The target is a STAS domain-containing protein from an unclassified Nocardia.

Target sequence: MQQRSHGANVVLAVEGEVDMSSAPVLNSALEQALRAHPPVLVVDMSKVEFFGSAGMSVLIAASDAQPNTLRVVPSYAVRRPIEVAALDQLLALFDTVEAALAAGGTPPIG

Starting nanobody, numbered sequentially along the chain: EVQLVESGGGLVQAGGSLRLSCVASGITIGNDILAWYRQPPGNERDWVATIVLRHTVYADSVKGRFTVSRDNAKNTLYLQMNSLEPEDTATYYCWDFNNNIWGQGTLVTVSS

A model of the two together, with the target as the first chain:
Amino acid sequence: MQQRSHGANVVLAVEGEVDMSSAPVLNSALEQALRAHPPVLVVDMSKVEFFGSAGMSVLIAASDAQPNTLRVVPSYAVRRPIEVAALDQLLALFDTVEAALAAGGTPPIG
Amino acid sequence: EVQLVESGGGLVQAGGSLRLSCVASGITIGNDILAWYRQPPGNERDWVATIVLRHTVYADSVKGRFTVSRDNAKNTLYLQMNSLEPEDTATYYCWDFNNNIWGQGTLVTVSS
Repeated sequence: MQQRSHGANVVLAVEGEVDMSSAPVLNSALEQALRAHPPVLVVDMSKVEFFGSAGMSVLIAASDAQPNTLRVVPSYAVRRPIEVAALDQLLALFDTVEAALAAGGTPPIG
Repeated sequence: EVQLVESGGGLVQAGGSLRLSCVASGITIGNDILAWYRQPPGNERDWVATIVLRHTVYADSVKGRFTVSRDNAKNTLYLQMNSLEPEDTATYYCWDFNNNIWGQGTLVTVSS
């Protein structure tokens, strides 16, 4: 997993498989990226080939920890299980890193 | 053998309540992503609710009336259904996403 800054924002690039054995590594990387309290954290999962329920739980927990911060760019392998479990209501999904970075403001409007 | 077994279905008057149970055996549901689906007579299976960690999400048609919960000590997923309507008539299935296992279903019939 590779982290880079984009202005005040953070992009975390994830590749390969996110399963029960690797989901803790993803969790640690997300916790580390969120410590700086970036306005936006983009998790680029566009190159993830396999994504299991353990990884999905990690994404939900990270989104809950800092609301309106996490934006996910899924591959098909990531998007499909999220949609099948109807969890796309809890995660902000984008087609590209550029779209995720360009999207304005806080999604919820009070 | 690994299985999910739903129970608690039955005939109920509109406006009534039922609590469905889904007991897992051969696996521990723990923090699995768990869901309820329903299949109305002659129709396709529709999503009802999902529970992941402490989060619950509901189909719009059941929000405010249905509550999903789990009891890990009893290895059981629950669906509390209040203010039932005839449109809620269906066979209700529980689903463990992590293991891709479905129950056999429990029939709920809501009469007007």

All structures and binding effects described here are computed, not measured.

## Design 1: position 57

Swapping valine 57 to proline in the binder's CDR2 has no appreciable predicted effect on binding. Val57 rests against the target's Leu90, and proline keeps that contact while reaching Gln89. One small nonpolar residue seems to stand in for another. The starting nanobody remains the template, the best design so far.

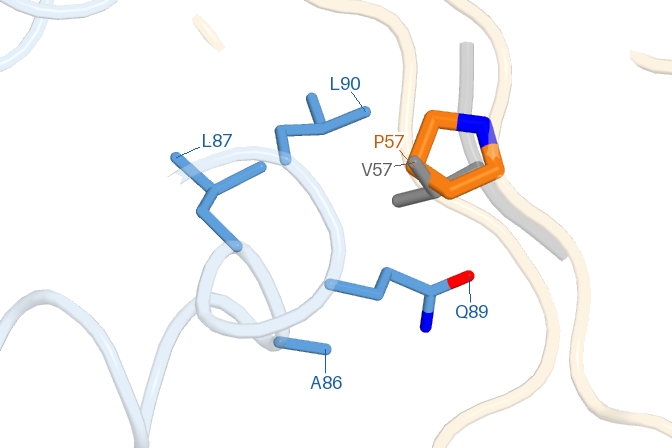
Valine 57 to proline near the target's Gln89 and Leu90, with the old side chain gray, the new one orange and target residues blue. In every panel, a dashed line is a polar contact in that particular model; the text goes by what most predictions agree on, which may be fewer bonds.

## Design 2: positions 55 and 57

Carrying histidine 55 to tryptophan and valine 57 to tyrosine, this design is predicted to underperform the template badly. His55 normally lies against the target's Asp64 and Leu90, with Val57 also on Leu90. No reliable complex emerges. Two larger rings may crowd this patch, but their effects cannot be separated.

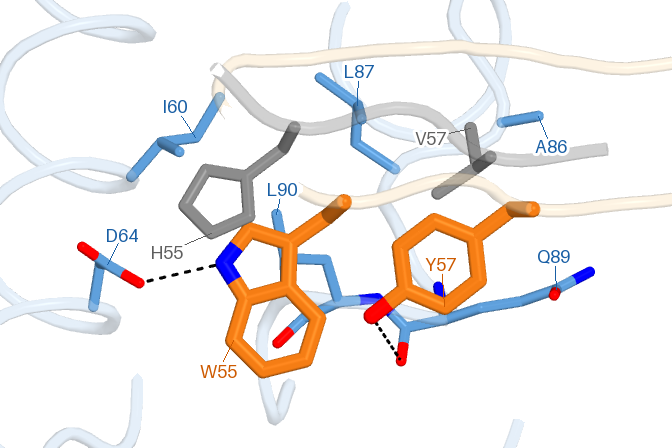
Histidine 55 to tryptophan and valine 57 to tyrosine, near the target's Asp64 and Leu90.

## Design 3: positions 31, 50 and 98

Next come asparagine 31 to histidine, threonine 50 to methionine and asparagine 98 to serine. The computed verdict is a severely impaired binder, with no dependable placement on the target. In the template, Asn31 has no steady contact, Asn98 touches the target's Ser53, and Thr50 hydrogen-bonds to the target's Ala85 backbone. Methionine lacks threonine's hydroxyl, which makes it one suspect.

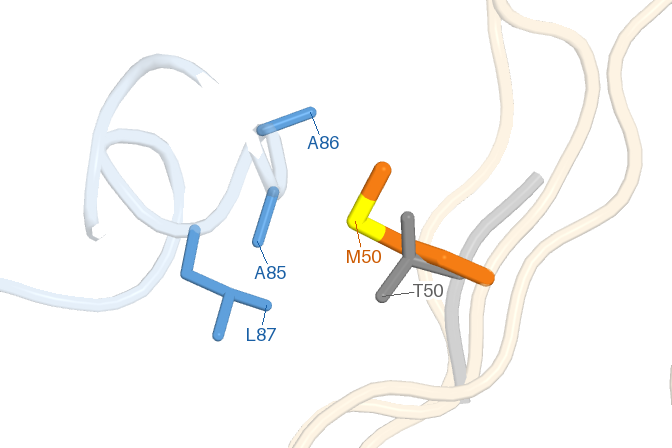
Threonine 50 to methionine, laid onto the template's pose near the target's Ala85, Ala86 and Leu87.

## Design 4: position 50

With threonine 50 to valine alone, the design is expected to bind less strongly than the template. Valine has nearly threonine's shape but puts a methyl in place of the hydroxyl. The complex becomes uncertain, suggesting that the hydrogen bond to the target's Ala85 backbone helps seat the binder. Thr50 stays.

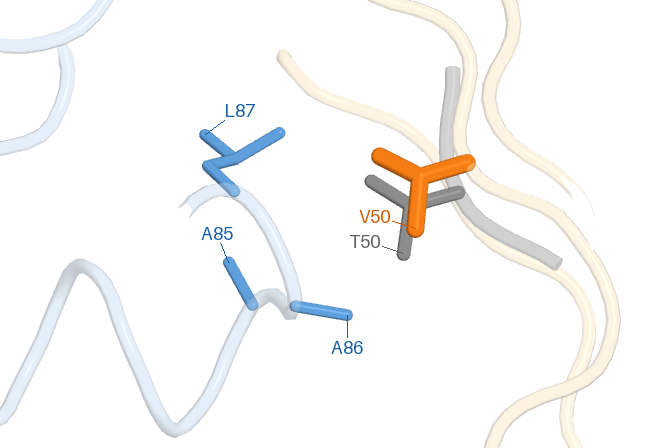
Threonine 50 to valine beside the target's Ala85, Ala86 and Leu87.

## Design 5: position 53

With leucine 53 to arginine installed in CDR2, the design is predicted to be a superior binder. Leucine touches only the target's Ala61. Arginine keeps that contact, adds Ile60 and forms a salt bridge with Asp64. Its long hydrocarbon stem and positive tip plausibly suit a helix with nonpolar and acidic residues side by side. This becomes the template.

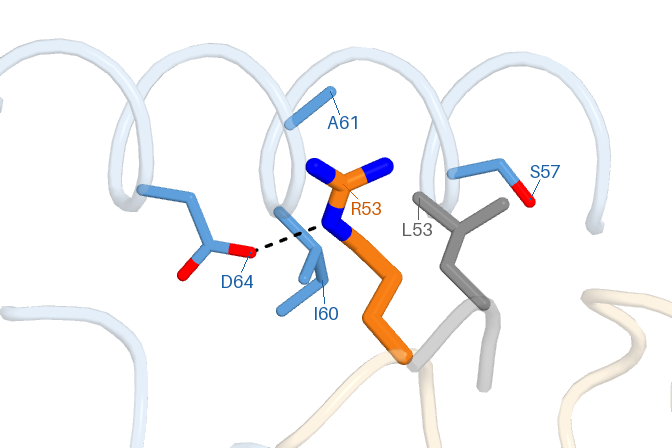
Leucine 53 to arginine near the target's Ile60, Ala61 and Asp64.

## Design 6: positions 33, 54 and 57

Together, isoleucine 33 to aspartate, arginine 54 to serine and valine 57 to threonine greatly loosen predicted binding. No trustworthy complex results. The swaps put a charge where Ile33 meets the target's Met56 and Leu87, remove Arg54's salt bridge to Asp64, and add polarity beside Gln89 and Leu90. Burying a carboxylate against nonpolar residues is usually costly, though any of these could contribute.

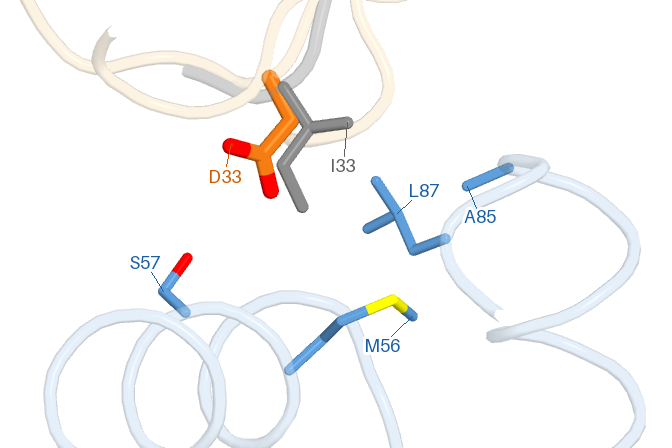
Isoleucine 33 to aspartate, laid onto the template's pose near the target's Met56 and Leu87.

## Design 7: position 98

Asparagine 98 to aspartate, in CDR3, is computed to be unfavorable. Simple contact with the target's Ser53 becomes a hydrogen bond, while the binder's Arg53 loses touch with the target's Ala61. A new hydrogen bond need not be a net gain, since a charged group must shed water to make it. The template keeps asparagine.

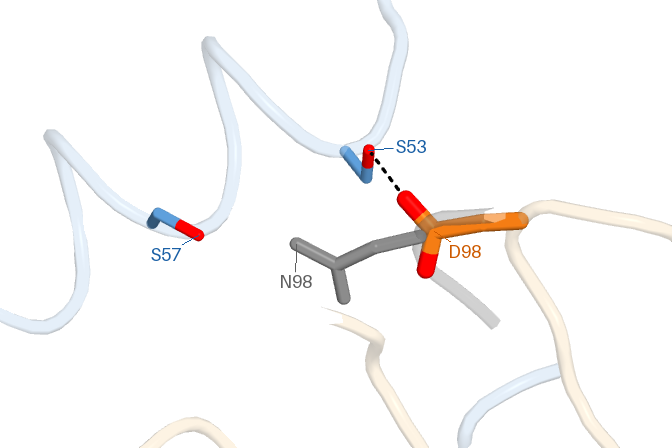
Asparagine 98 to aspartate near the target's Ser53 and Ser57.

## Design 8: position 100

The design carrying asparagine 100 to aspartate roughly matches the template in predicted binding. Neither side chain makes steady contact with the target from this CDR3 position, so the added charge apparently has no partner. The template is unchanged.

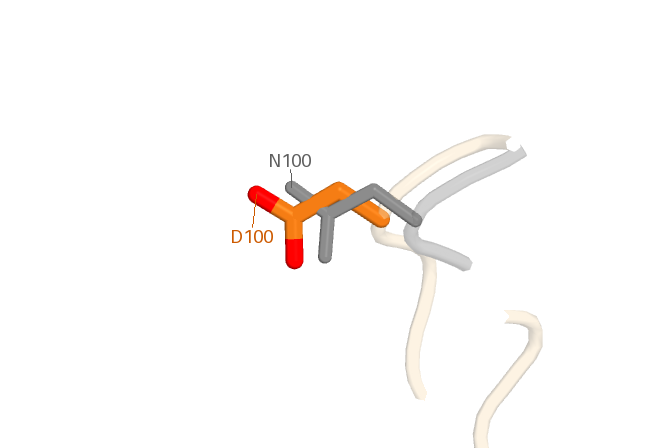
Asparagine 100 to aspartate, with no target residue close enough to draw.

## Design 9: positions 33, 52 and 97

For isoleucine 33 to threonine, valine 52 to tyrosine and phenylalanine 97 to glutamate, the predicted verdict is a much poorer binder. Ile33 had covered the target's Met56 and Leu87, Val52 its Ile60, and Phe97 its Ser53, Met56 and Pro81. The variant finds no convincing placement. Adding polarity, bulk and charge over this largely nonpolar surface probably disrupts the fit.

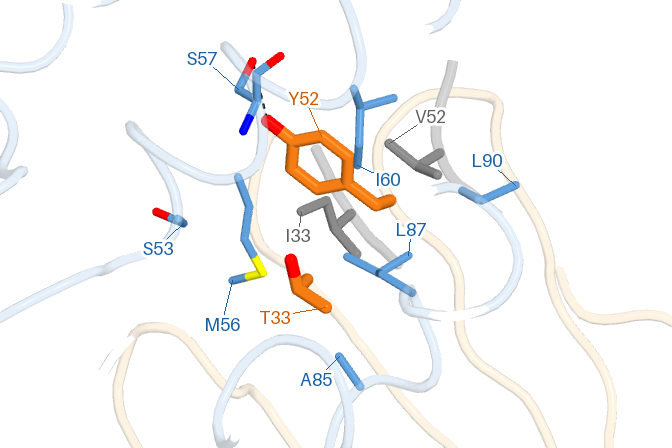
Isoleucine 33 to threonine and valine 52 to tyrosine, near the target's Met56, Ile60 and Leu87.

## Design 10: position 97

With phenylalanine 97 to methionine, the design is expected to bind about as strongly as the template. Methionine keeps the target's Met56 and Pro81 and trades Ser53 for Ala85. A flexible nonpolar chain seems to serve as well as an aromatic ring. The template retains Phe97.

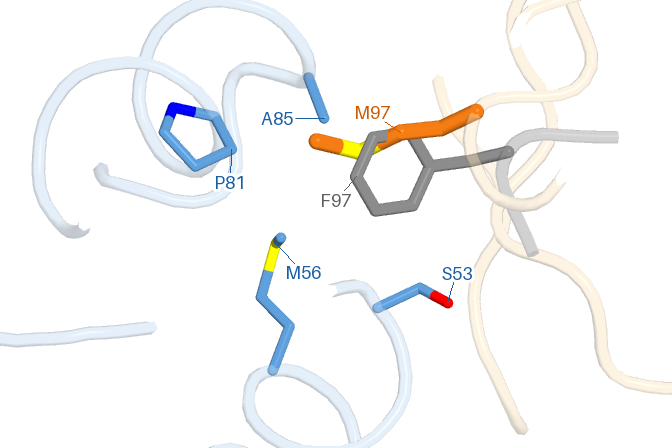
Phenylalanine 97 to methionine among the target's Ser53, Met56, Pro81 and Ala85.

## Design 11: positions 33, 97 and 98

With isoleucine 33 to valine, phenylalanine 97 to methionine and asparagine 98 to aspartate installed, the design is modelled as a better binder. It becomes the template.

Val33 keeps the target's Met56, gives up Leu87, and settles against Ser53 with a hydrogen bond from its own backbone. Met97 adds the target's Gly52 to phenylalanine's contacts, and Asp98 hydrogen-bonds to both the side chain and backbone of Ser53. The binder's Thr50 and Val52 now cover the target's Leu87, although Arg53 loses Ile60 and its salt bridge.

Alone, Met97 was neutral and Asp98 unfavorable in the predictions. The shorter valine may let them sit closer to the target, but it is never tested by itself, so the credit belongs to the combination.

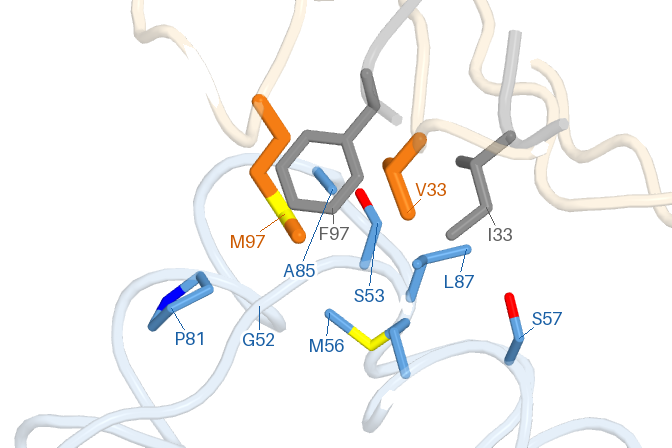
Isoleucine 33 to valine and phenylalanine 97 to methionine, near the target's Gly52, Ser53, Met56 and Pro81.

## Design 12: position 57

Introduced into the template, valine 57 to leucine tightens predicted binding. Valine touches only the target's Leu90, whereas leucine spans Leu87, Gln89 and Leu90. Its extra reach probably fills this nonpolar patch better than valine or proline. Elsewhere, the binder's Tyr37, Arg53 and Met97 gain contact with the target's Val84, Ile60 and Phe51, respectively. Leu57 is carried forward.

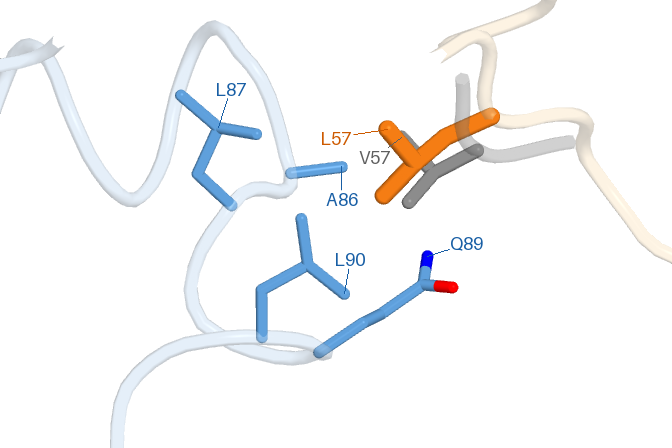
Valine 57 to leucine beside the target's Leu87, Gln89 and Leu90.

## Design 13: positions 31, 32 and 57

Asparagine 31 to glycine, aspartate 32 to phenylalanine and leucine 57 to arginine are together strongly unfavorable in the prediction. Position 31 only grazes the target either way, while Phe32 gains contact with the target's Met20 and Ser53. Arg57 hydrogen-bonds to the Ala86 backbone but loses Leu87, and the binder's Tyr37 and Met97 slip off Val84 and Phe51. A charge beside the target's leucines may be costly, but the contacts do not clearly explain so large a drop.

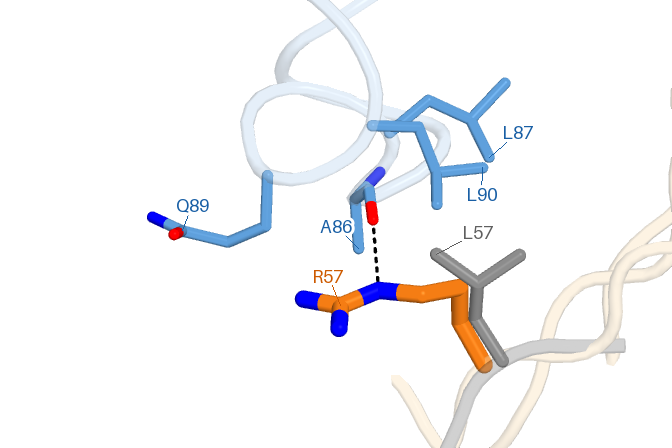
Leucine 57 to arginine near the target's Ala86, Leu87, Gln89 and Leu90.

## Design 14: positions 30 and 100

Carrying glycine 30 to alanine and asparagine 100 to aspartate, this design is predicted to outperform the template, and replaces it. Asn100 only brushes the target's Arg80, whereas Asp100 forms a salt bridge with it. The same swap found no partner in design 8, so the intervening changes may have brought it within reach. Position 30 has no steady contact before or after, but alanine could stiffen CDR1, and neither swap can take sole credit.

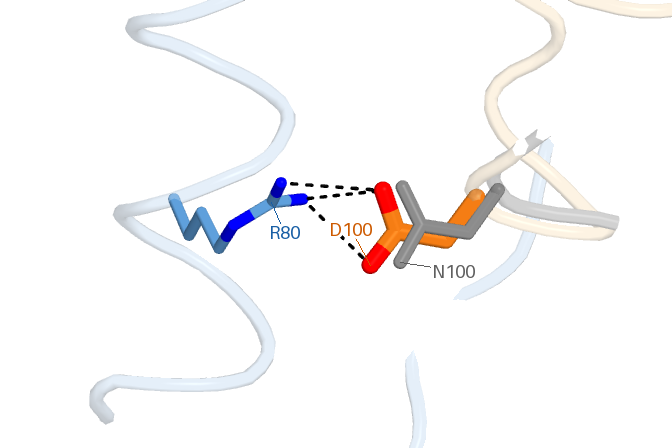
Asparagine 100 to aspartate beside the target's Arg80.

## Design 15: position 54

For arginine 54 to lysine, the computed verdict is an essentially equivalent binder. Arg54 no longer has a steady contact in this template, and lysine merely grazes the target's Asp64. Exchanging positive side chains at the interface's edge seems to matter little. Arg54 stays.

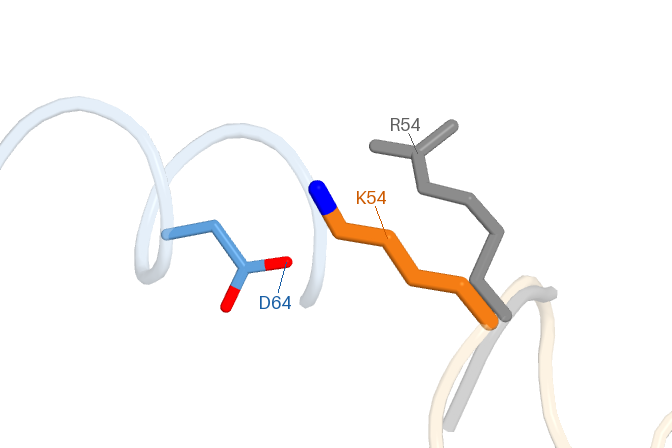
Arginine 54 to lysine near the target's Asp64.

## Design 16: position 33

With valine 33 to alanine, the design is expected to bind far less strongly than the template. Alanine loses the backbone hydrogen bond to the target's Ser53 and the contacts with Ser53 and Met56, only skimming Ser57. The binder's Thr50, Trp95 and Met97 also lose contacts, though Arg54 regains its salt bridge. Valine's branched side chain appears to brace the surrounding interface, and it stays.

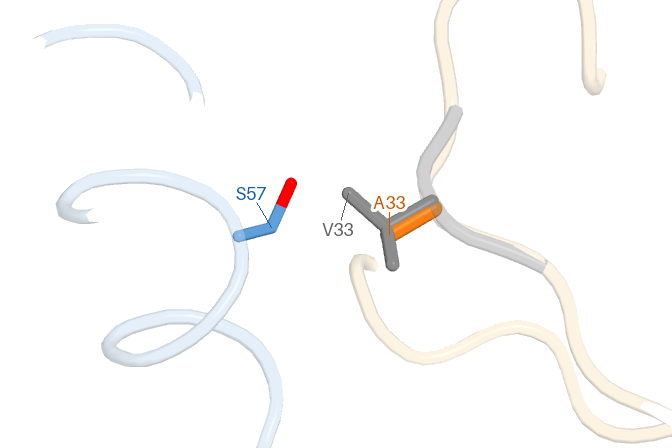
Valine 33 to alanine near the target's Ser57, with the old binder laid onto the new pose.

## Design 17: positions 33, 52 and 98

With valine 33 to isoleucine, valine 52 to serine and aspartate 98 to asparagine installed, the design is predicted to be far inferior. The binder shifts on the target. Ile33 moves to the target's Ser57 and Ile60, Ser52 lets go of Leu87, and Asn98 lacks aspartate's hydrogen bonds to Ser53. Thr50 also loses its bond to the Ala85 backbone. Met97 gains contacts, but these apparently cannot replace the lost anchors.

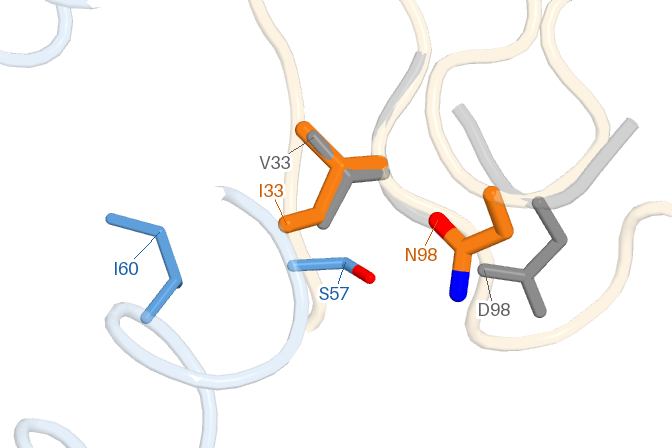
Valine 33 to isoleucine and aspartate 98 to asparagine near the target's Ser57 and Ile60, with the old binder laid onto the new pose.

## Design 18: positions 50, 57 and 100

Built into the template, threonine 50 to tyrosine, leucine 57 to asparagine and aspartate 100 to glutamine sharply weaken predicted binding. The complex cannot be placed reliably. Tyrosine may be too large for threonine's spot on the target's Ala85, asparagine brings polarity to Leu87 and Leu90, and neutral glutamine cannot form a salt bridge with Arg80. Their separate costs are unknown.

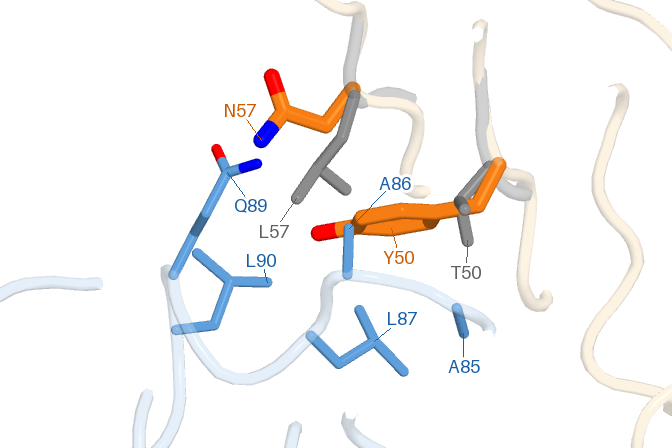
Threonine 50 to tyrosine and leucine 57 to asparagine, laid onto the template's pose near the target's Ala85, Leu87 and Leu90.

## Design 19: positions 57, 98 and 100

Leucine 57 to phenylalanine, aspartate 98 to glycine and aspartate 100 to glutamate are computed to be highly unfavorable as a set. Phe57 touches the same target residues as leucine. Gly98, however, loses the hydrogen bonds to the target's Ser53, and Glu100 misses Arg80 despite keeping the charge. These CDR3 losses are the likelier cause, though no swap is isolated.

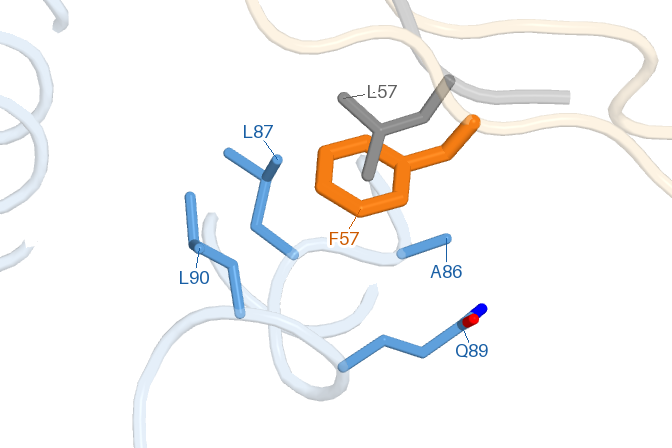
Leucine 57 to phenylalanine beside the target's Leu87, Gln89 and Leu90.

## What this target wants

The best design is design 14, with a confidently modelled interface and far better predicted binding than the start. It carries Ala30, Val33, Arg53, Leu57, Met97, Asp98 and Asp100.

Final sequence: EVQLVESGGGLVQAGGSLRLSCVASGITIANDVLAWYRQPPGNERDWVATIVRRHTLYADSVKGRFTVSRDNAKNTLYLQMNSLEPEDTATYYCWDMDNDIWGQGTLVTVSS

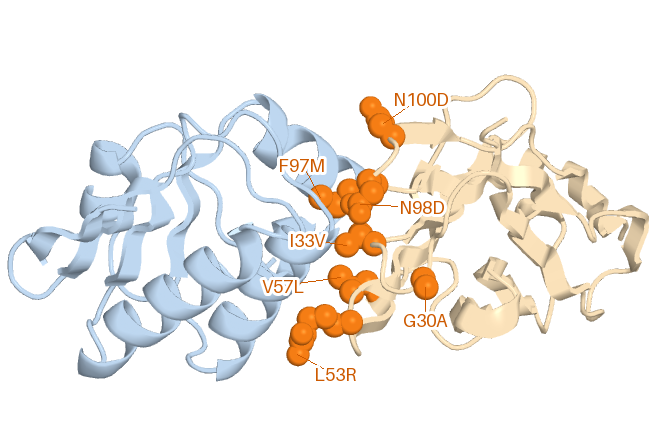
The final complex, with the target pale blue, the binder pale orange and side chains that differ from the start as orange spheres.

The predictions favor a close-fitting nonpolar center: the binder's Val33 and Met97 on the target's Ser53 and Met56, Val52 on Leu87, and Leu57 across Leu87, Gln89 and Leu90. The binder's Tyr37, Trp47, Trp95 and Trp102, never varied, cover the target's Val84 to Ala86.

Around that center, they favor well-placed polar groups. The binder's Thr50 offers a hydroxyl to the target's Ala85 backbone, His55 hydrogen-bonds to Asp64, and Asp100 pairs with Arg80. Asp98 grips the target's Ser53, but is favored only in the company of Val33 and Met97. The long side chain of the binder's Arg53 ends up along the target's Ser57 and Ile60, without its early salt bridge. Position 54 accepts arginine or lysine.

The clearest things to avoid, by these predictions, are shrinking Val33 to alanine and removing Thr50's hydroxyl. Charged or polar groups in the nonpolar center, and larger rings at positions 50, 52, 55 and 57, also look risky, though that evidence comes only from combined swaps.